# Editing a nanobody against a P-II family nitrogen regulator

The target is a P-II family nitrogen regulator: MTTQKIEAIIRVSALELVEEALKNAGVSGLTISRVRGYGAYRNYFRDDWTHRYARLEIFTSRAREIADLIVDSAHTGQAGDGIVAIEPVDEVIRIKTRDGFQSGED

The starting nanobody, numbered sequentially along its chain: QVQLVESGGGLVQPGGSLRLSCAASGFTFSDFMMIWVRQAPGKGPEWIAYILRSGSTFRDDSTKGRFTISRDNAKNTLYLQMTSLKPEDTALYYCARPNIEEPNTLYRGPGTQVTVSS

In silico complex, binder last:
């Protein structure tokens, strides 16, 4: 299993449930930011200005499993549910220890 | 109308086993992740296991692998197999699914009581 990055854009209204699911799945490293945007997400933001979105970033060797969890936790079936991307990462470096994780290691 | 009805609880001695069931109706069961939650007196709810539409499962570390969640989509039924039960497992156990109409909440059943006597 290789370490990958998950980037998810989900409705803020789904954030608490997604956070609880991720915590219980043993995901300890989660970065959350509130976002507004255009481009790849334009229909999610422009057509429903009462909705707000959060971006989640997770580095994990369980990327497919965790991405599926986010999808199932955040799904409503309505336009603007968001997206989840799984991205390759060449290296993740821990600042405290100054050690890198290489692709191909868990 | 979404309905979840738990069964299979009861009084059991330490070291014993129970199989909890949750009968689901009023929605397409196979379209949802499902969750077992427990709540002991004076404590907050605790997610103990959940299973995705794909069949992938997640378990809380506090059970140390003693509990196994499964689902039977043909029977609209969720299961929790509990083994090596301990007094600290005493709680109300209920099944739940995400509430897509009121985000950040769960539809839940009334629960089934599990009591492990010391």
């Amino acid at each position: 299993m290789t370490t990958q990055k998950i980037e998810a854009i989900i409705r803020v209204s789904a954030l608490e449930l997604v956070e609880e699911a991720l915590k219980n799945a043993g995901v300890s490293g989660l970065t959350i930011s509130r976002v507004r945007g255009y481009g790849a997400y334009r229909n999610y933001f422009r057509d429903d200005w009462t909705h707000r979105y959060a971006r989640l970033e997770i580095f994990t060797s369980r990327a497919r499993e965790i991405a599926d969890l986010i999808v199932d936790s955040a799904h409503t079936g309505q336009a603007g549910d968001g997206i989840v991307a799984i991205e390759p990462v060449d290296e993740v470096i821990r600042i405290k220890t100054r050690d890198g994780f290489q692709s191909g290691e868990d | 109308q979404v309905q979840l009805v738990e069964s299979g609880g009861g009084l059991v001695q330490p070291g014993g086993s129970l199989r909890l069931s949750c009968a689901a109706s009023g929605f397409t069961f196979s379209d949802f992740m499902m969750i077992w939650v427990r709540q002991a007196p004076g404590k907050g709810p605790e997610w103990i296991a959940y299973i995705l539409r794909s069949g992938s499962t997640f378990r809380d570390d506090s059970t140390k692998g003693r509990f196994t969640i499964s689902r039977d989509n043909a029977k609209n039924t969720l299961y929790l197999q509990m083994t090596s039960l301990k007094p600290e497992d005493t709680a109300l156990y209920y099944c739940a699914r995400p509430n897509i109409e009121e985000p950040n909440t769960l539809y839940r059943g009334p629960g089934t009581q599990v009591t492990v006597s010391s």

All structures and binding effects described here are inferred by computation, not observed in experiments.

## Trial 1

The edit is M to R at position 33, in the binder's CDR1, where methionine rests against target D72 and S73. The predicted effect is strongly negative, and the variant has no reliable placement on the target. Although target D72 offers an opposite charge, this spot may be too confined for arginine's bulky charged group.

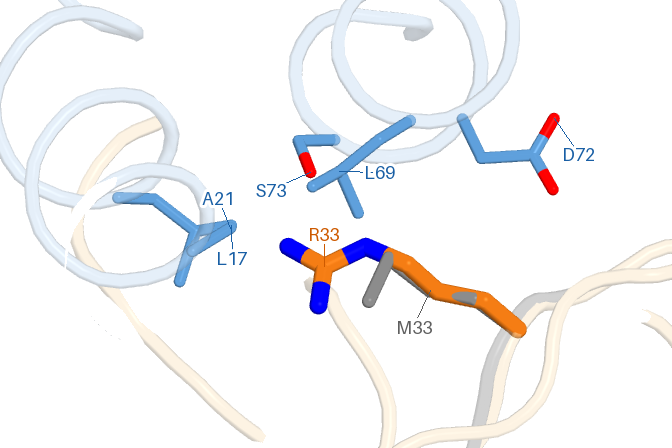
M to R at position 33, overlaid on the parent pose, with the old side chain gray, the new one orange and target residues, including D72 and S73, blue. Only one of the repeated predictions is pictured each time, with dashes for its possible hydrogen bonds; the discussion ignores those that don't recur across predictions.

## Trial 2

Both edits are in CDR2: R to A at position 53 and F to L at position 58. Binder R53 forms a salt bridge and a backbone hydrogen bond with target D72, while binder F58 lies against target A25, E65 and L69.

Predicted affinity decreases. The alanine keeps only the backbone hydrogen bond, the leucine no longer reaches target A25, and binder N104 loses contact with target A14. The missing salt bridge and reduced packing could both contribute.

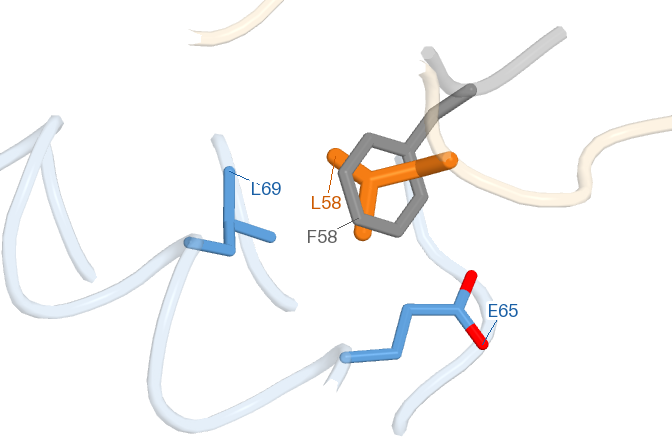
F to L at position 58 beside target E65 and L69, with the parent binder overlaid on the new pose.

## Trial 3

CDR3 receives I to G at position 100 and N to D at position 104. The isoleucine touches target T76. The asparagine hydrogen-bonds to the backbone of target S13, E16 and L17 and contacts A14 and E16.

The modelled interface deteriorates sharply, leaving no dependable binding arrangement. Glycine may loosen the loop, while aspartate cannot donate side-chain hydrogen bonds and may repel target E16.

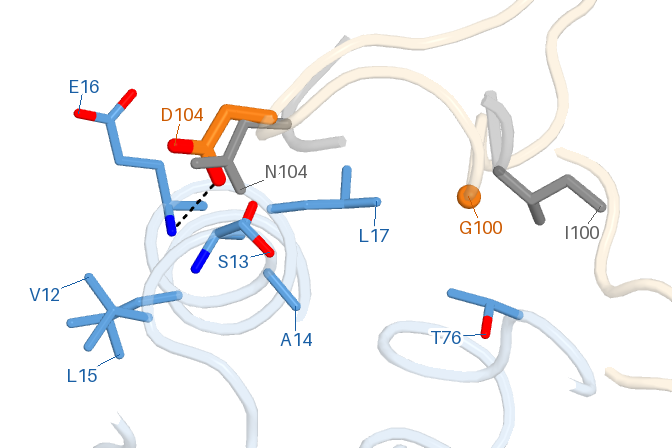
N to D at position 104 and I to G at position 100, with target V12 through L17 and T76.

## Trial 4

The single edit, R to K at position 53, replaces the binder's salt-bridge partner for target D72. The variant comes out far behind in the prediction, with its position on the target unresolved. Positive charge alone is apparently insufficient, and arginine's reach and forked hydrogen-bonding group may matter. The contacts do not explain why the alanine variant in trial 2 suffers less.

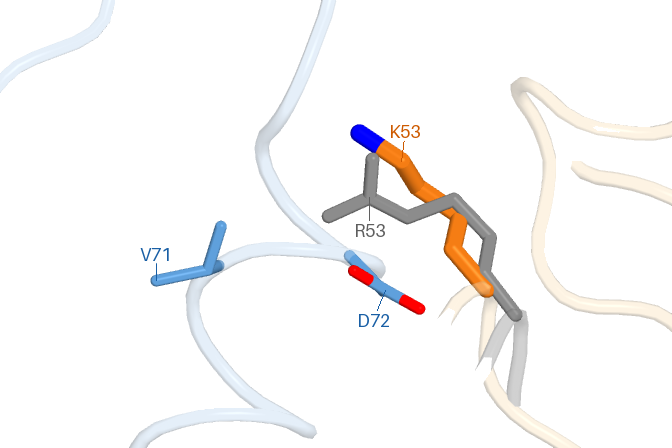
R to K at position 53, with target V71 and D72.

## Trial 5

In CDR3, P to T at position 103 changes a residue that sits against target S13. The modelled interaction gets weaker. Threonine still touches that serine, but neighbouring binder N104 loses its contact with target A14, suggesting a small, unfavourable shift in the loop.

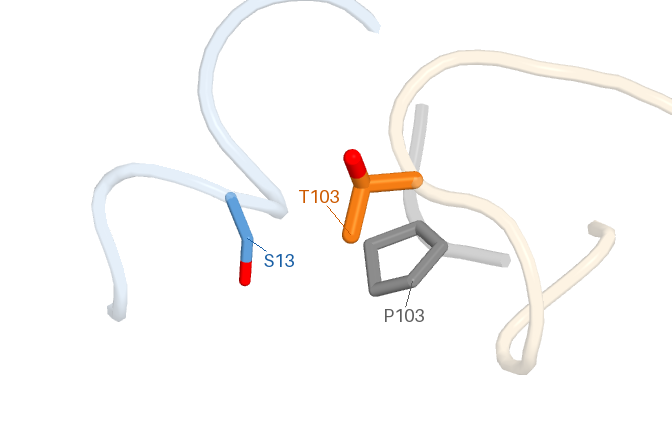
P to T at position 103, next to target S13.

## Trial 6

This trial combines Y to N at position 50, T to V at position 57 and N to D at position 104. In CDR2, the tyrosine hydrogen-bonds to the backbone of target A21 and A25 and contacts A21, N24 and L69, while the threonine only grazes target E65. The CDR3 asparagine bonds to the target backbone at S13, E16 and L17.

Predicted affinity decreases greatly, and no credible complex emerges. Losing the aromatic ring and placing an acid near target E16 are both plausible causes.

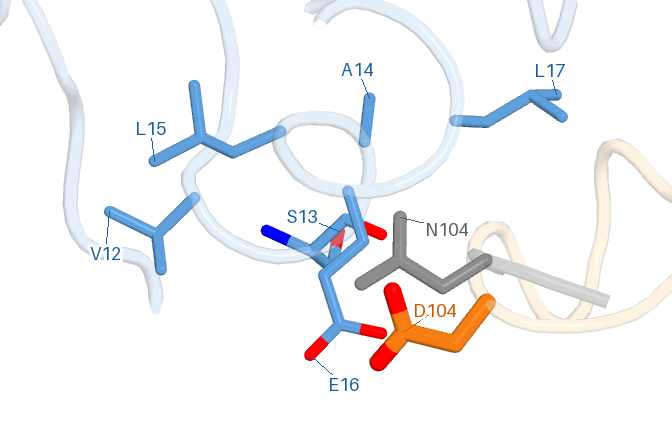
N to D at position 104, overlaid on the parent pose beside target V12 through L17.

## Trial 7

Here R to K at position 53 accompanies N to S at position 104. The old residues supply the salt bridge to target D72 and the hydrogen bonds around target S13, respectively.

The predicted effect is heavily negative, with no settled pose. The lysine edit does comparable damage alone, so this says little about serine.

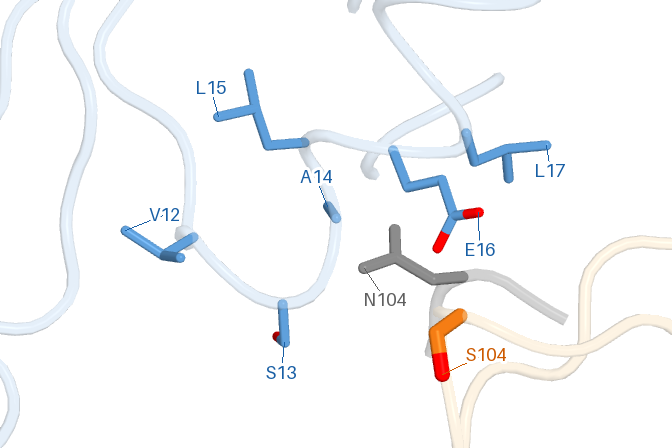
N to S at position 104, with target V12 through L17.

## Trial 8

The edits are L to H at position 52 and P to T at position 103. The CDR2 leucine nestles against target D68, L69 and D72, and the proline meets target S13.

The modelled interaction gets much weaker, and the binder cannot be placed with confidence. Threonine alone has a milder cost, which suggests that polar, flat histidine substitutes poorly for leucine against this helix.

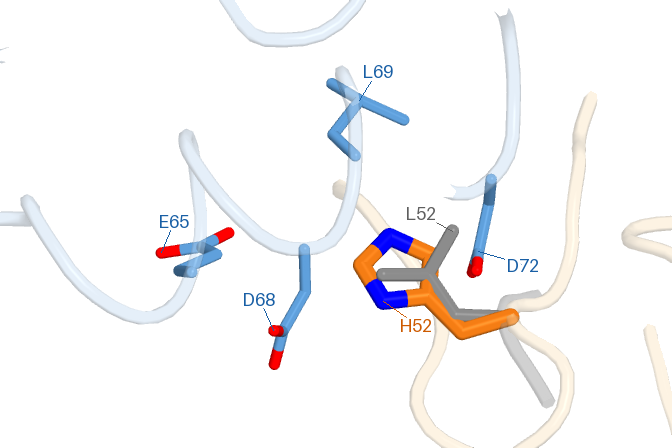
L to H at position 52, among target E65, D68, L69 and D72.

## Trial 9

Within CDR3, I to E at position 100 and P to G at position 103 replace residues touching target T76 and S13, respectively. This variant falls far behind in the prediction and yields no trustworthy contacts. Glutamate adds negative charge facing an already acidic surface, and glycine may make the loop too flexible.

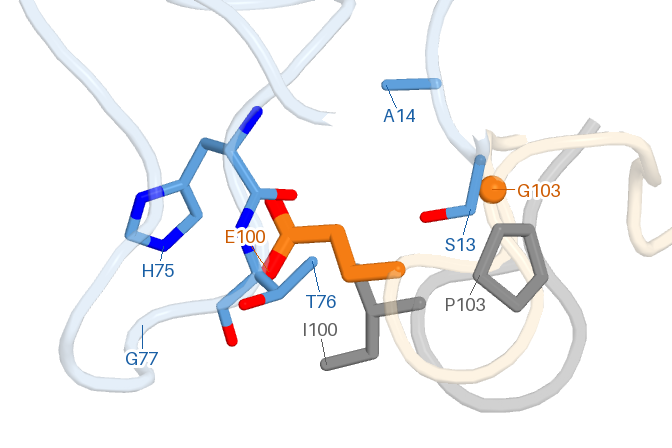
P to G at position 103 and I to E at position 100, overlaid on the parent pose near target S13, A14, H75 and T76.

## Trial 10

The binder takes M to L at position 33, Y to L at position 50 and R to Y at position 53. The methionine contacts target D72 and S73, the tyrosine spans target A21, N24, A25 and L69, and the arginine pairs with target D72.

The modelled interface deteriorates severely, and its geometry becomes uncertain. The edits remove both a salt-bridging group and a hydrogen-bonding ring from their sites, though no single cause can be isolated.

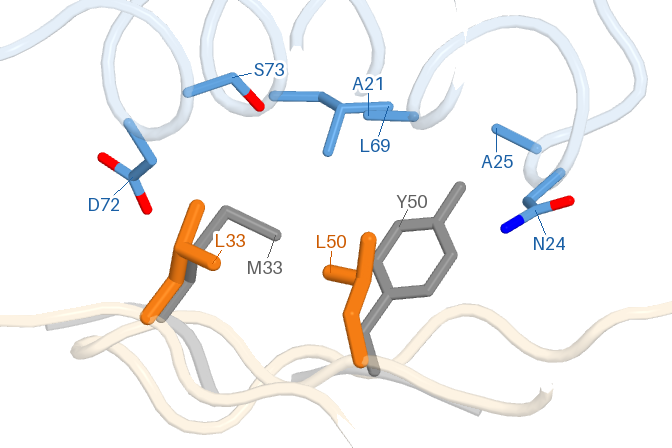
Y to L at position 50 and M to L at position 33, with target A21, N24, A25, L69, D72 and S73.

## Trial 11

The edit is I to R at position 100, where the CDR3 isoleucine touches target T76. Predicted affinity increases, and the variant becomes the parent sequence. Arginine keeps that contact and also reaches target H75. Its length probably lets it cover more of this target loop, and its charge may suit the generally acidic site, although no salt bridge appears.

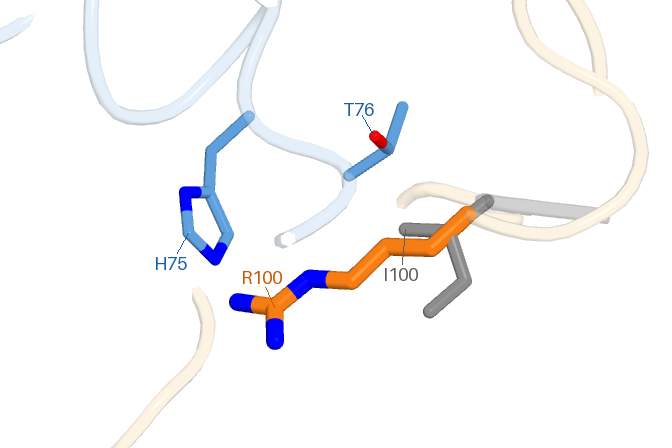
I to R at position 100, with target H75 and T76.

## Trial 12

This trial combines F to M at position 58, E to D at position 102 and P to L at position 103. The phenylalanine contacts target A25, E65 and L69, the glutamate has no consistent partner, and the proline now touches target S13 and A14.

The modelled interface improves, and all three edits enter the parent sequence. Methionine retains the phenylalanine's partners, aspartate still has none, and leucine adds target T76 to the proline's contacts. Binder Y50 gains packing against target A25 but loses its contact with A21 and its hydrogen bonds to the target backbone. Leucine's extra reach may account for the gain, but the edits are not tested separately.

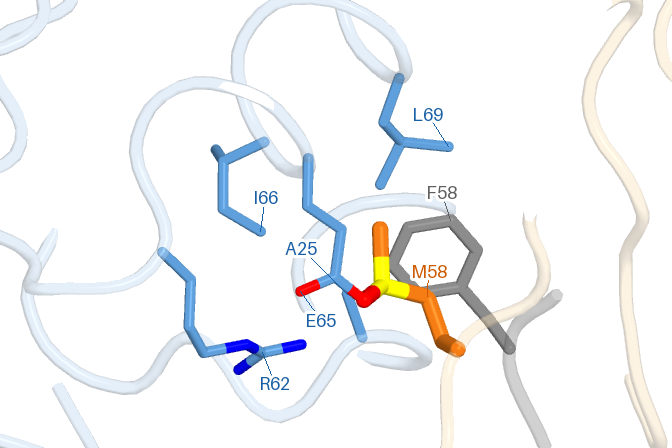
F to M at position 58, with target A25, R62, E65, I66 and L69.

## Trial 13

CDR3 receives L to V at position 103, N to H at position 104 and L to N at position 106. Binder L103 lies against target S13, A14 and T76. In this parent sequence, binder N104 only brushes target S13 and E16, and binder L106 skims target L17.

The predicted effect is strongly negative, with no reliable docking. Shorter valine may fail to span its site, and the other edits may disturb the loop's shape or its nonpolar cover over target L17.

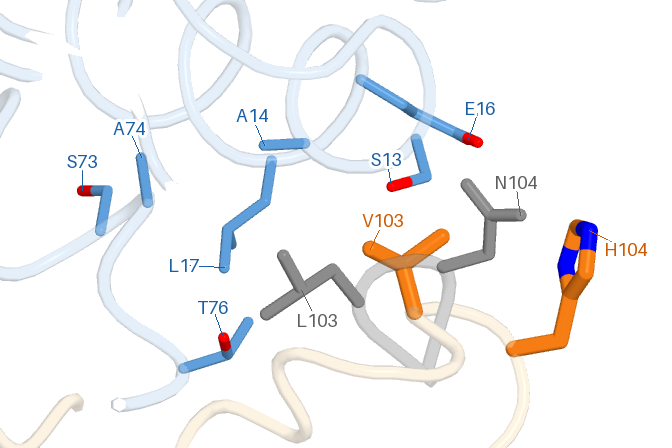
L to V at position 103 and N to H at position 104, overlaid on the parent pose near target S13, A14, E16 and T76.

## Trial 14

The edits are M to S at position 33, L to K at position 52 and R to D at position 100. The methionine meets target D72 and S73, and the leucine meets target D68, L69 and D72. The arginine lies along target H75 and T76, here hydrogen-bonding to the H75 backbone.

Predicted affinity decreases steeply, and no convincing pose remains. Two nonpolar contacts give way to polar side chains while a positive charge is reversed, and any of these changes could be responsible.

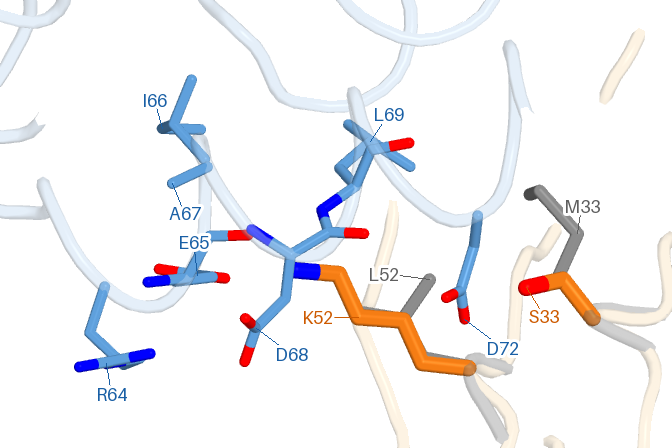
L to K at position 52 and M to S at position 33, overlaid on the parent pose beside target R64 through L69 and D72.

## Trial 15

Here R to W at position 100 joins L to V at position 103 and N to F at position 104. The arginine engages target H75 and T76, the leucine touches target S13, A14 and T76, and the asparagine sits at the fringe of target S13 and E16.

The modelled interaction gets far weaker, leaving the binder's orientation unclear. Two large aromatic groups may crowd CDR3. Valine, shared with trial 13, is also a possible cause.

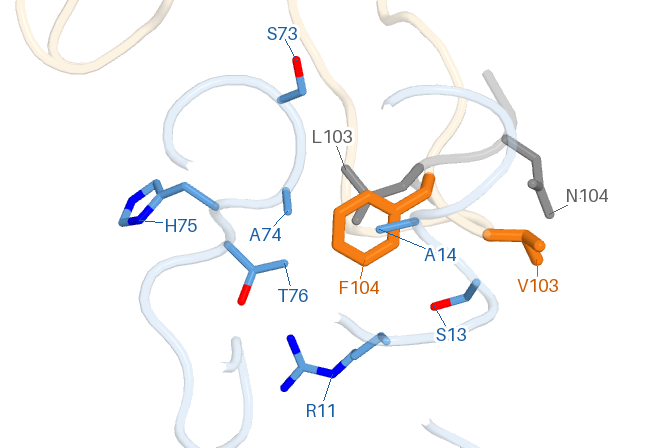
N to F at position 104 and L to V at position 103, with target R11, S13, A14 and S73 through T76.

## Trial 16

The binder takes Y to N at position 50, R to K at position 59 and N to D at position 104. The tyrosine rests on target N24, A25 and L69. The CDR2 arginine makes only glancing contact with target E65, as the asparagine does with target S13 and E16.

The variant comes out far behind in the prediction. Binder N50 scarcely reaches target A21, N24 and L69, binder K59 grazes target N24, and binder D104 sits near the like charge of target E16. Lost packing and repulsion probably outweigh a new backbone hydrogen bond between binder W47 and target N24.

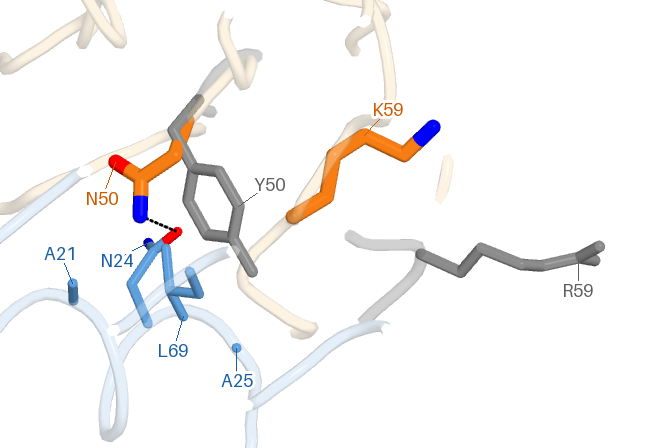
Y to N at position 50 and R to K at position 59, with target A21, N24, A25 and L69.

## Trial 17

The edits are F to I at position 29, in CDR1, and E to K at position 101, in CDR3. Neither old residue contacts the target consistently.

The predicted effect is positive, and both edits pass into the parent sequence. Neither new residue finds a steady partner, but binder L103 now also touches target A74. Direct contacts do not explain the gain, which may come from a loop adjustment or a more favourable overall charge.

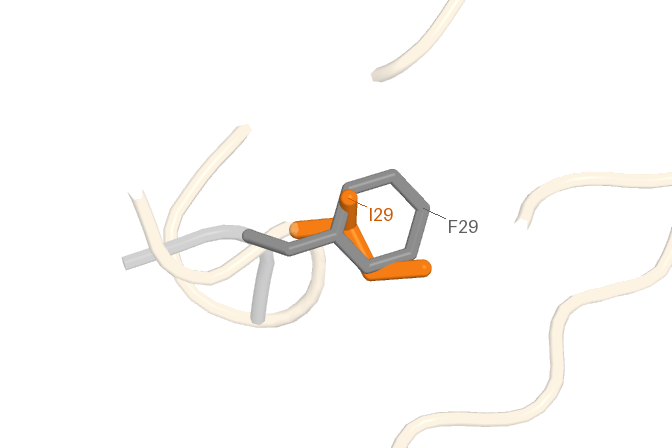
F to I at position 29, with no target residue near enough to be drawn.

## Trial 18

The single edit is L to K at position 52, where leucine now leans on target D68 and L69. The modelled interface deteriorates greatly, with no dependable pose, so the parent sequence stays unchanged. Despite the nearby target acids, this position seems to need nonpolar packing more than an opposite charge, consistent with trials 8 and 14.

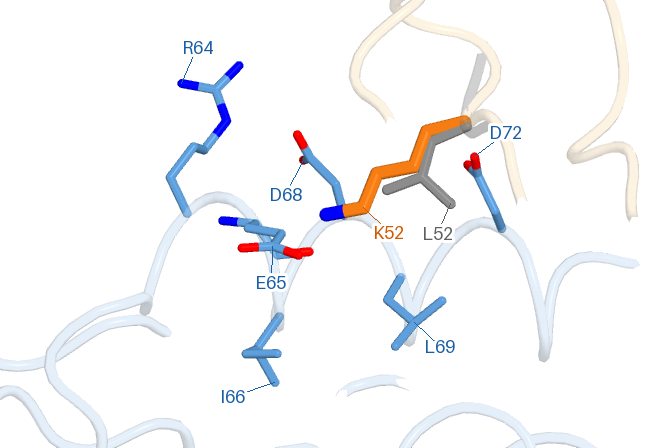
L to K at position 52, overlaid on the parent pose near target E65, D68, L69 and D72.

## The final design and what the predictions favor

The best design is the one from trial 17: QVQLVESGGGLVQPGGSLRLSCAASGFTISDFMMIWVRQAPGKGPEWIAYILRSGSTMRDDSTKGRFTISRDNAKNTLYLQMTSLKPEDTALYYCARPNRKDLNTLYRGPGTQVTVSS

It carries F to I at position 29, F to M at position 58, I to R at position 100, E to K at position 101, E to D at position 102 and P to L at position 103. It comes out far ahead of the start in the prediction, and its interface is modelled with confidence.

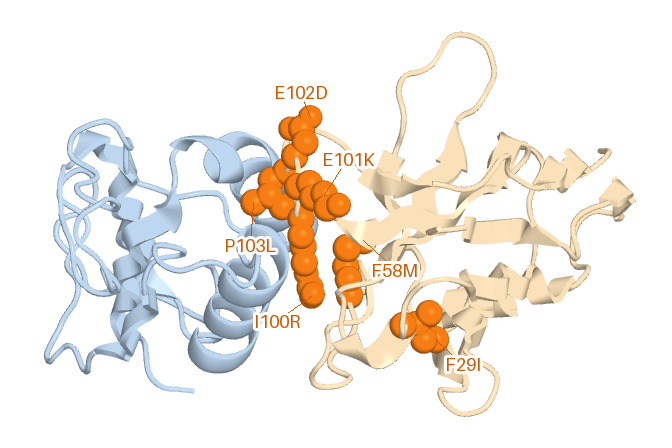
The final complex, with the target pale blue, the binder pale orange and side chains that differ from the start as orange spheres.

The predictions favor aromatic and nonpolar side chains across the target's helices. The binder's framework W47 covers target L17, E20, A21 and N24, and binder P98 also meets L17. Binder Y50 lies on target A25 and L69 and now hydrogen-bonds to E65. Binder M33 fits against target D72 and S73, and binder L52 against target D68 and L69. Position 58 accepts methionine, which ends up beside target N24.

Around this patch, they favor arginine at binder position 53 for the salt bridge to target D72, and at position 100 to reach target H75 and T76. Leucine at position 103 spans target A14, A74 and T76, though its benefit is never isolated.

The predictions disfavor arginine at binder position 33 and lysine at 52 or 53, so a nearby target acid does not make every positive residue suitable. On the weaker evidence of combined edits, they also argue against shrinking binder Y50, putting acids at positions 100 or 104, and introducing glycine at positions 100 or 103.